# Redesigning an antibody Fv against a head-to-tail adaptor

The target was a head-to-tail adaptor protein.

Target sequence: MNARDELAKLLFIVDNVGAPDPEHEWEILTRHSPTHTEYVYTMADALITAGYQKPRQVTTEEELDDLPPGSVVLSLSYLGQPSGQRISFQRWADGDWHRGARSGSTHPDNFLPATVLHEPEADK

Starting Fv, numbered sequentially along each chain: VH: EVKLHQSGAELVNPGASVKISCKAPGYRFNLNTIEWVKQRPGHGLEWIGEIFLGNGGTNYNEKFKDKATFTADTSSNTAYMQLSSLTSDDSAVYYCAKHPFNYWGQGTTVTVSS VL: DIELTQSPSSMYASLGERVTITCKASQDIEDELNWFQQKPGKSPKTLIYHATKLMDGVPSRFSGSGSGQDYSLIISSLEFEDMGIYYCLQGYDLPLTFGGGTKLELK

Co-folded model of the target and the binder:
């Protein structure tokens, strides 16, 4: 589920916590009344345009390849070993991932899975 | 406890209109649906339709599309149902409920004089 | 429109008796069925949602069963406070439709 879908569902659930199963009610609303869910998506889109970003995990190289240059991720592992500390990795303009500003590039296998800390806004 | 509060009983003439209110508690984004239900003695419960408080979007039971009109005032979290061209068949108790019917209003009795 | 046929339309039962009320849908409604209780002069109260799930605060003697087109409300041991009218409702497709009701009276 993408961030837009997750945000829209969350907005709905907040107003519907009194229902016994608000996630199920979102599914029902989506089926019965797409114009109502479209309104909630309009709210979600406004928040995303204003810069709201829900942190997400990436687990594969393919997911990392979708992150633009300047992206930063955090990992609890490095070189195939648990690190015990969170280590940041940044994608540089050349498309490669670097540990901090000093290291040479490193292969994603050395730090996946990771949490996205920063994802630069893509140009229009 | 979340409660819906409906307007009081109505005694009305045939051919007139009546407007019933249903006040919901204030929600953060008004992303909830108010259901309207008719109950006549011996006829059980009938779904009239619903209104989504977020954008005022409606769904009507086809049986009631020429009888009932839903509106809402989001600033007061109040939904309204107007019943038009009243006949004796419209004499009933009318309920509002919050989808998925976990909270109901107390009911509004409409009596159309003969 | 999805038609719900409740059976029986009324019944008498004794305290402590097991009571079963049925609701048959005109098509598969994928467990989108609720059960309500209505006591005289009161608003309906939801007992069961999604066919089998008990609402908070509803006594454990109530249960729901069934799937597809055939659903049941069961009261394992009838109590005096259980008298009233019971309705099913399908939420699968619009228009939402209720069963005709089952009046439960003390024998």
């Amino acid at each position: 589920m993408n961030a837009r879908d997750e945000l829209a569902k969350l907005l709905f659930i907040v107003d519907n916590v009194g229902a016994p199963d608000p996630e199920h009610e979102w599914e029902i609303l989506t089926r019965h009344s797409p114009t109502h869910t479209e309104y909630v998506y309009t709210m979600a889109d406004a928040l995303i345009t204003a810069g709201y970003q829900k942190p997400r995990q990436v687990t594969t190289e393919e997911e990392l390849d979708d992150l633009p240059p300047g992206s930063v991720v955090l990992s609890l592992s490095y070189l195939g070993q648990p690190s015990g500390q969170r280590i940041s990795f940044q994608r540089w303009a050349d498309g490669d991932w670097h540990r901090g500003a000093r290291s040479g590039s490193t292969h994603p296998d050395n730090f996946l899975p990771a949490t996205v800390l920063h994802e630069p806004e893509a140009d229009k | 406890e979340v409660k819906l509060h409906q307007s009081g009983a109505e005694l009305v003439n045939p051919g007139a209109s009546v407007k019933i209110s249903c006040k919901a508690p204030g929600y953060r984004f008004n992303l909830n649906t108010i259901e309207w239900v008719k109950q006549r003695p011996g006829h059980g419960l009938e779904w009239i339709g619903e209104i989504f408080l977020g954008n005022g979007g409606t769904n009507y039971n086809e049986k009631f599309k020429d009888k009932a009109t839903f509106t809402a005032d989001t600033s007061s979290n109040t939904a309204y149902m107007q019943l038009s061209s009243l006949t004796s068949d419209d004499s009933a108790v009318y309920y509002c409920a919050k989808h998925p019917f976990n909270y109901w209003g107390q009911g509004t009795t409409v009596t159309v004089s003969s | 429109d999805i038609e719900l046929t409740q059976s029986p339309s009324s019944m008498y039962a004794s305290l402590g008796e097991r009571v079963t009320i049925t609701c048959k849908a005109s098509q598969d409604i994928e467990d989108e069925l609720n059960w309500f209780q209505q006591k005289p002069g009161k608003s309906p109260k939801t007992l069961i949602y999604h066919a089998t799930k008990l609402m908070d605060g509803v006594p454990s003697r109530f249960s729901g069963s069934g799937s597809g087109q055939d659903y049941s409300l069961i009261i394992s041991s009838l109590e005096f406070e259980d008298m009233g009218i019971y309705y099913c409702l399908q939420g699968y497709d619009l228009p939402l439709t209720f069963g005709g009701g089952t009046k439960l009276e003390l024998k």

Every structure and outcome here was computed, and none was confirmed by experiment.

## 1. VH P100L

In CDR-H3, VH P100 rested against target A19 and E25. Its replacement with leucine was computed to be favorable, and this mutant became the running best.

The leucine kept E25 and traded A19 for I28, suggesting that a longer hydrophobic side chain reached the target helix more easily. Contacts also shifted elsewhere: VH E50 gained hydrogen bonds to target S33 and H36, while VH G54 and VH N102 lost theirs.

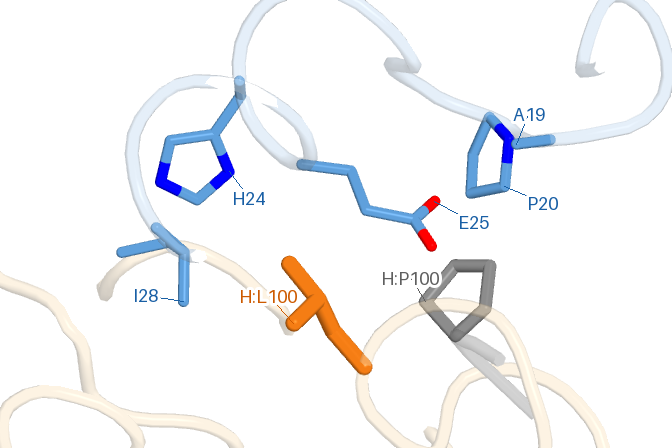
VH P100L, with the old side chain in gray, the new one in orange, and target residues including A19, E25 and I28 in blue. Dashes in these pictures mark polar contacts in a single prediction; the description keeps to bonds found in a majority of the models.

## 2. VH N30G + VH G57D + VH H99N + VL D93S

The backbone of VH N30 bonded to target D15, and VH H99 lay against N16, A19 and E25, hydrogen bonding to the last. VH G57 and VL D93 only grazed target H36 and H32, respectively. The calculation disfavored this combination, and it was dropped.

VH D57 bonded to target T35 and H36, and VH N99 to N16 and E25, but VH E50 and VH N55 lost bonds to H36 and T35. The new polar contacts may have displaced existing ones, though no single replacement could be blamed.

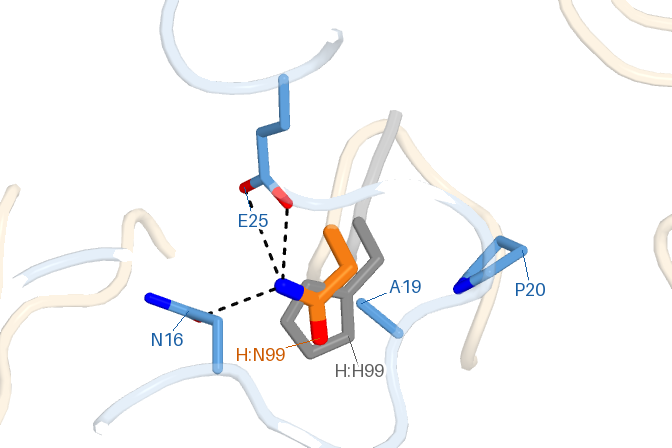
VH H99N beside target N16, A19, P20 and E25.

## 3. VL G91A

VL G91, in CDR-L3, hydrogen bonded to target H32 through its backbone. Alanine was predicted to be neutral, leaving the running best unchanged.

The bond persisted and no contact was added, so the methyl group apparently fitted without contributing much.

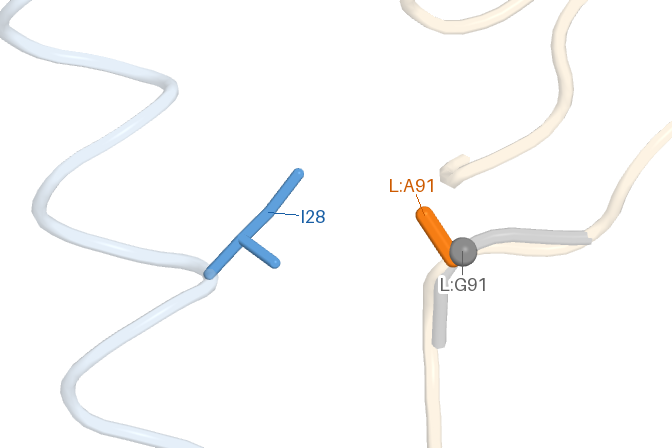
VL G91A near target I28.

## 4. VH F52V + VH N102T + VH Y103I + VL L94V

VH F52 nestled against target H36, Y39 and V40. VH N102 and VH Y103 both touched target P20, the tyrosine also bonding to the G18 backbone, and VL L94 met target H32. Together the replacements were computed to be strongly unfavorable and were discarded.

VH V52 no longer reached target V40, and VH I103 made no lasting contact, while the other two kept their partners. Removing two aromatic rings probably cost packing, but their effects could not be separated.

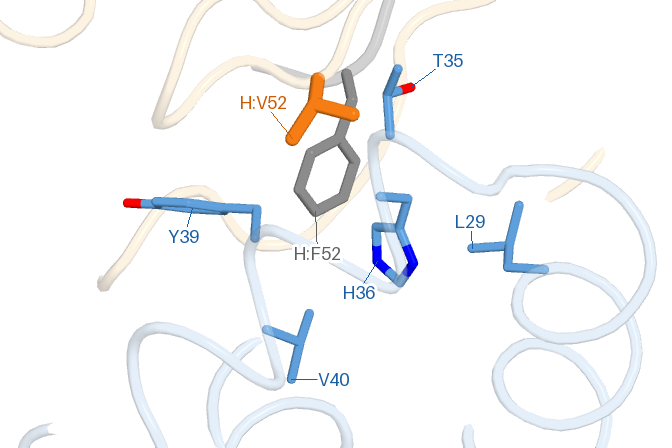
VH F52V with target residues including H36, Y39 and V40.

## 5. VH T33I

In CDR-H1, VH T33 only brushed target L29 and H36. Isoleucine was disfavored by the calculation, so threonine stayed.

The new side chain did pack against both residues. However, VH N55 lost its bond to the target T35 backbone, and VH Y27 and VH H99 lost packing against N16 and E25. In this background, those losses may have outweighed the local gain.

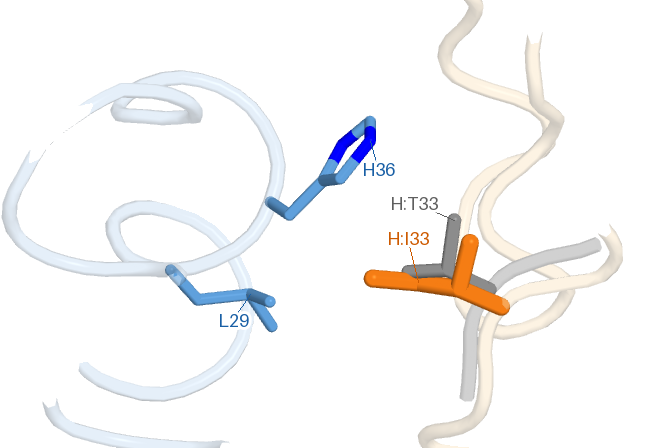
VH T33I next to target L29 and H36.

## 6. VH R28P

VH R28, also in CDR-H1, made a backbone hydrogen bond to target D15. The calculation was indifferent to proline, which was not adopted.

Proline, which has no backbone NH, lost the bond and only skimmed D15. That particular bond therefore seemed dispensable, perhaps because neighboring loop residues still held D15.

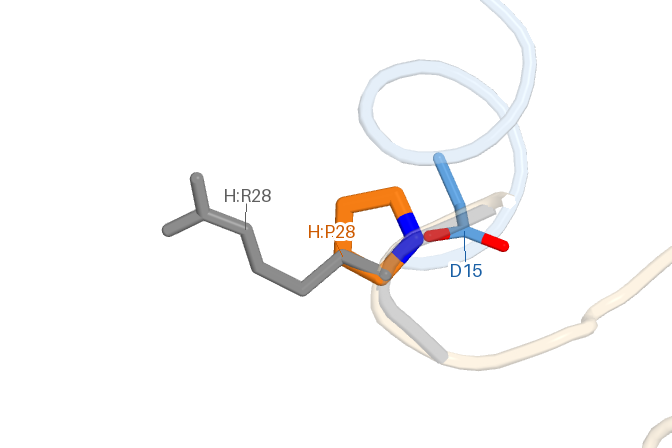
VH R28P beside target D15.

## 7. VH H99L

VH H99, in CDR-H3, touched target N16, A19 and E25 and hydrogen bonded to E25. The leucine mutant was predicted to be deleterious and was set aside.

Only the A19 contact survived. A leucine side chain cannot donate a hydrogen bond to a carboxylate, which likely made it a poor partner for this partly polar patch.

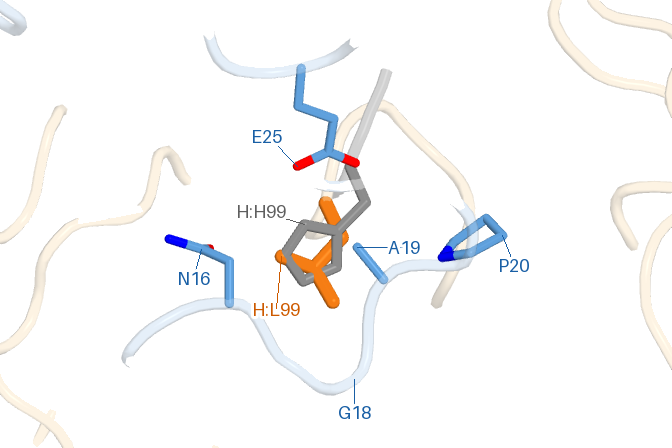
VH H99L among target N16, G18, A19, P20 and E25.

## 8. VH F52H

This replacement put histidine in CDR-H2, where VH F52 contacted target H36, Y39 and V40. It was strongly disfavored by the calculation, and phenylalanine remained.

Histidine kept H36 and Y39 but not V40, and VH E50 lost its bond to H36 as VH T33 gained one. A smaller, more polar ring seemed a poor substitute on this largely hydrophobic surface.

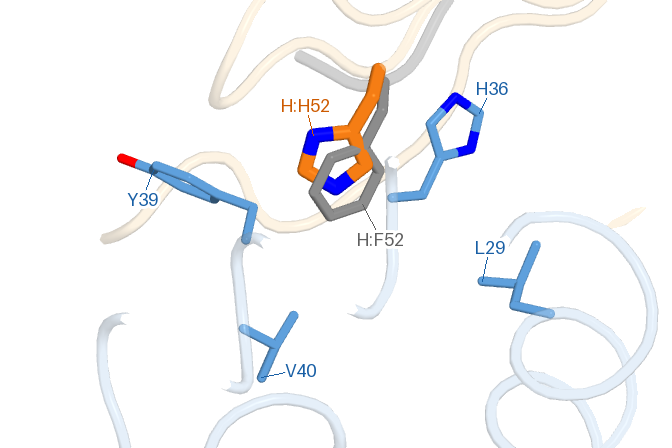
VH F52H with target L29, H36, Y39 and V40.

## 9. VH N32D

VH N32, in CDR-H1, made only glancing contact with target N16. Aspartate was computed to be unfavorable and was not kept.

Its own contact was just as faint, but others disappeared, including that of VH L31 with target L11. A negative charge may have been unwelcome in a loop that gripped the acidic target residue D15.

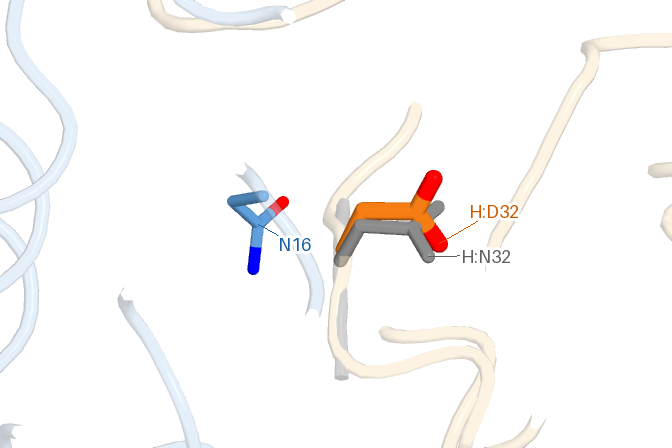
VH N32D near target N16, with the old binder laid onto the new pose.

## 10. VH T33I + VH G57S + VL E32V + VL G91A

VH T33 lightly touched target L29 and H36, and VH G57 grazed H36. VL E32 lay against target H24 and I28 and bonded to H24, while the VL G91 backbone bonded to target H32. This mutant was predicted to be beneficial, and all four replacements entered the running best.

VH I33 packed against target L29 and H36, and VH S57 met T35 and hydrogen bonded to H36. VL V32 gave up target H24 but kept the hydrophobic I28, and VL A91 preserved its backbone bond. Alone, VH T33I had been disfavored and VL G91A neutral, so the gain presumably came from the other replacements or from the combination.

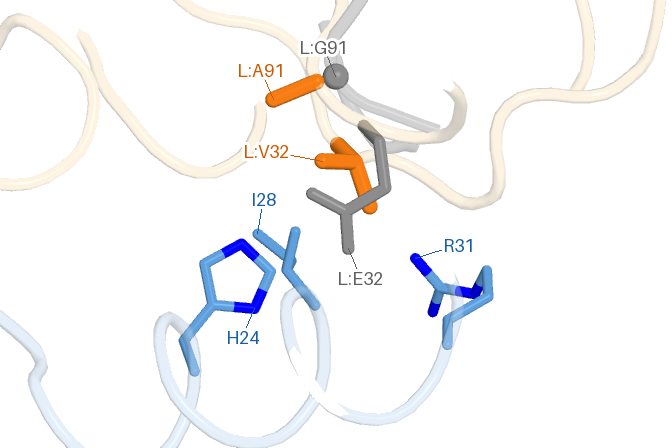
VL E32V + VL G91A with target H24, I28 and R31.

## 11. VH S57Y

The newly installed VH S57, in CDR-H2, sat against target T35 and bonded to H36. The calculation disfavored tyrosine, and serine was retained.

Tyrosine still touched T35 but lost the bond to H36. Its hydroxyl lies much farther from the backbone and probably could not take the place of serine's.

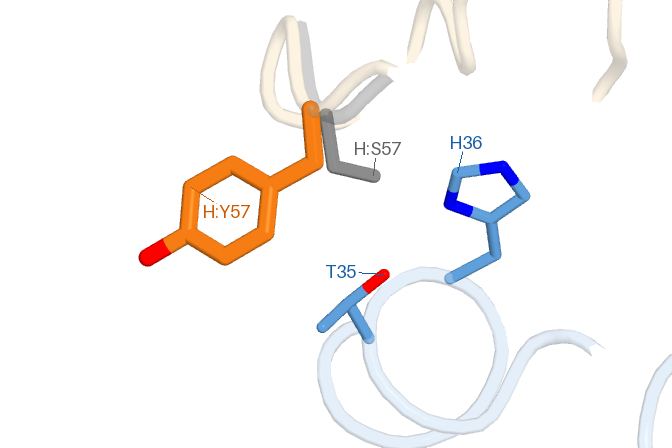
VH S57Y beside target T35 and H36.

## 12. VH N32Y

In the running best, VH N32 was only marginally in contact with target D15 and N16. Tyrosine was favored by the calculation and was carried forward.

The ring merely brushed N16, and no contacts were gained or lost elsewhere. The contacts did not explain this improvement.

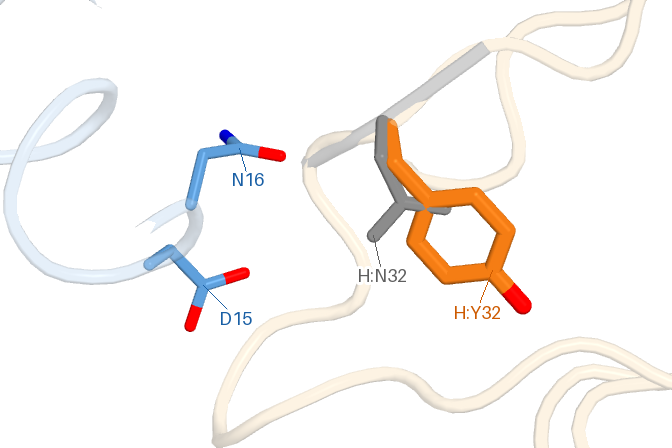
VH N32Y near target D15 and N16.

## 13. VH G54D

VH G54, in CDR-H2, lay at the edge of target Y39. Introducing aspartate was predicted to be strongly deleterious, so glycine stayed.

The aspartate gained nothing, while VH L31 and VH F52 both lost their packing against Y39. A side chain here may have crowded the site or altered a loop shape that depended on glycine.

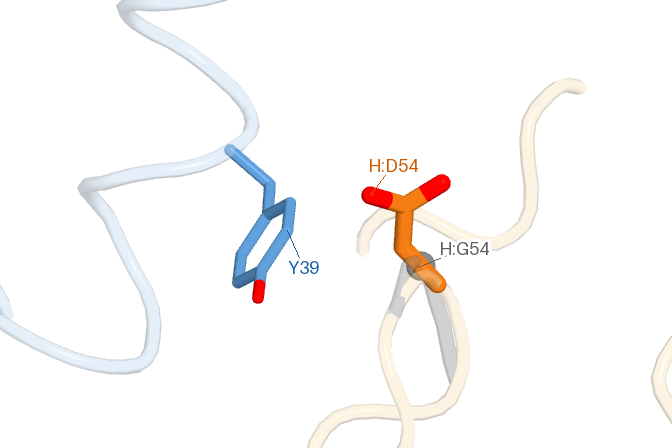
VH G54D next to target Y39.

## 14. VH Y27H + VH L31G + VH G54R + VL L96I

VH Y27 leaned on target D15. VH L31 sat among target F12, D15, Y39, V40 and M43, with backbone bonds to D15 and N16. VH G54 and VL L96 barely reached target Y39 and H32, respectively. The set was computed to be highly unfavorable and was dropped.

VH G31 retained only the bond to N16, VH H27 and VL I96 had no stable contact, and VH R28 and VH F29 lost their bonds to D15. VH R54 formed a salt bridge with D15 and packed against Y39 and M43. Losing the leucine was a plausible cause of the decline, though it was never tested alone.

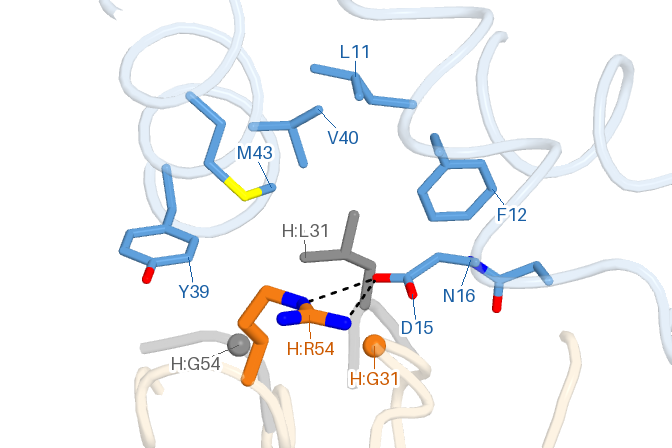
VH L31G + VH G54R with target residues including F12, D15, Y39 and M43.

## 15. VH F52L

VH F52 now rested on target H36 and Y39. Its replacement with leucine was disfavored by the calculation, and the running best stood.

Leucine touched the same residues, although nearby VH N55 lost its bond to the target T35 backbone. Taken with the valine and histidine mutants, this suggested that the site preferred a large, flat, nonpolar ring.

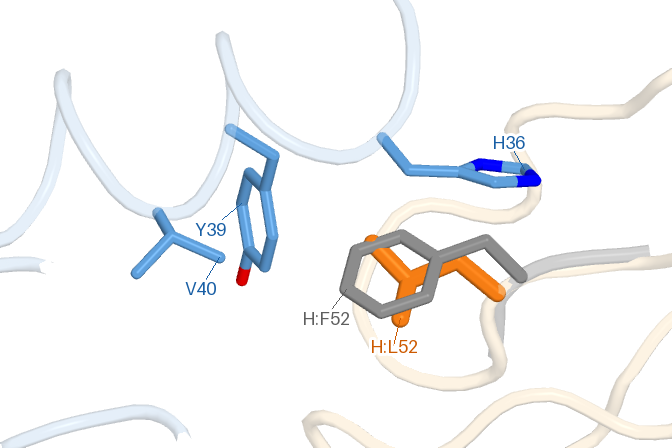
VH F52L with target H36, Y39 and V40.

## 16. VH F29L + VH N30G + VL Y92D + VL L94D

VH F29 packed against target D15 and M43, and both it and VH N30 made backbone bonds to D15. VL Y92 lay along target R31 and bonded to it through the backbone, while VL L94 touched target H32. This mutant was predicted to be strongly deleterious and was not adopted.

VH L29 lost M43, and although it and VH G30 kept their bonds to D15, VH R28 did not. VL D92 gained a salt bridge with R31 and a backbone bond to H32, but VL D94 scarcely reached H32. The new charge pair apparently could not offset the combined losses.

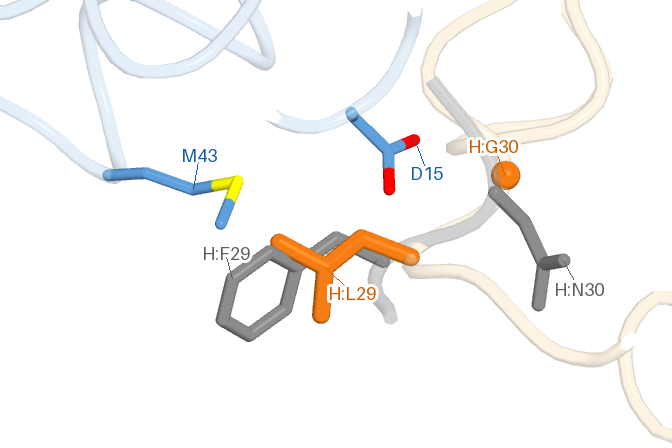
VH F29L + VH N30G beside target D15 and M43.

## The final design and what the target favors

The overall best was mutant 12, carrying VH N32Y + VH T33I + VH G57S + VH P100L + VL E32V + VL G91A. It was computed to be far more favorable than the starting Fv, and its interface was predicted with confidence.

Final sequence: VH: EVKLHQSGAELVNPGASVKISCKAPGYRFNLYIIEWVKQRPGHGLEWIGEIFLGNGSTNYNEKFKDKATFTADTSSNTAYMQLSSLTSDDSAVYYCAKHLFNYWGQGTTVTVSS VL: DIELTQSPSSMYASLGERVTITCKASQDIEDVLNWFQQKPGKSPKTLIYHATKLMDGVPSRFSGSGSGQDYSLIISSLEFEDMGIYYCLQAYDLPLTFGGGTKLELK

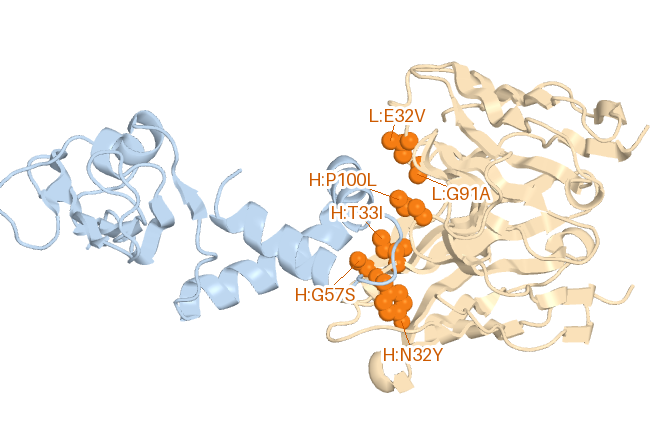
The final complex, with the target in pale blue, the binder in pale orange, and side chains that differ from the start as orange spheres.

The predictions favored an interface built around CDR-H1 and CDR-H2. The backbone from VH R28 to VH L31 held target D15, while bulky nonpolar side chains at VH 29, 31 and 52 covered the surface around target F12, H36, Y39, V40 and M43. The evidence was clearest for phenylalanine at VH 52, since the other two were replaced only in combinations. Nearby, the calculations preferred glycine at VH 54 and a small hydrogen-bonding serine at VH 57. They also preferred tyrosine at VH 32, for no evident reason.

In CDR-H3, they favored histidine at VH 99 to bond with target E25 and leucine at VH 100 to reach I28. VH Y103, VL Y92 and VL L94 supplied further packing against target P20, R31 and H32. VH I33, VL V32 and VL A91 were favored only as a group with VH S57.

The replacements to avoid, by these predictions, were aspartate at VH 32 or VH 54, a smaller or more polar residue at VH 52, and side chains that gave up the hydrogen bonds at VH 57 or VH 99. Mutants that gained a salt bridge while shedding hydrophobic packing were strongly disfavored.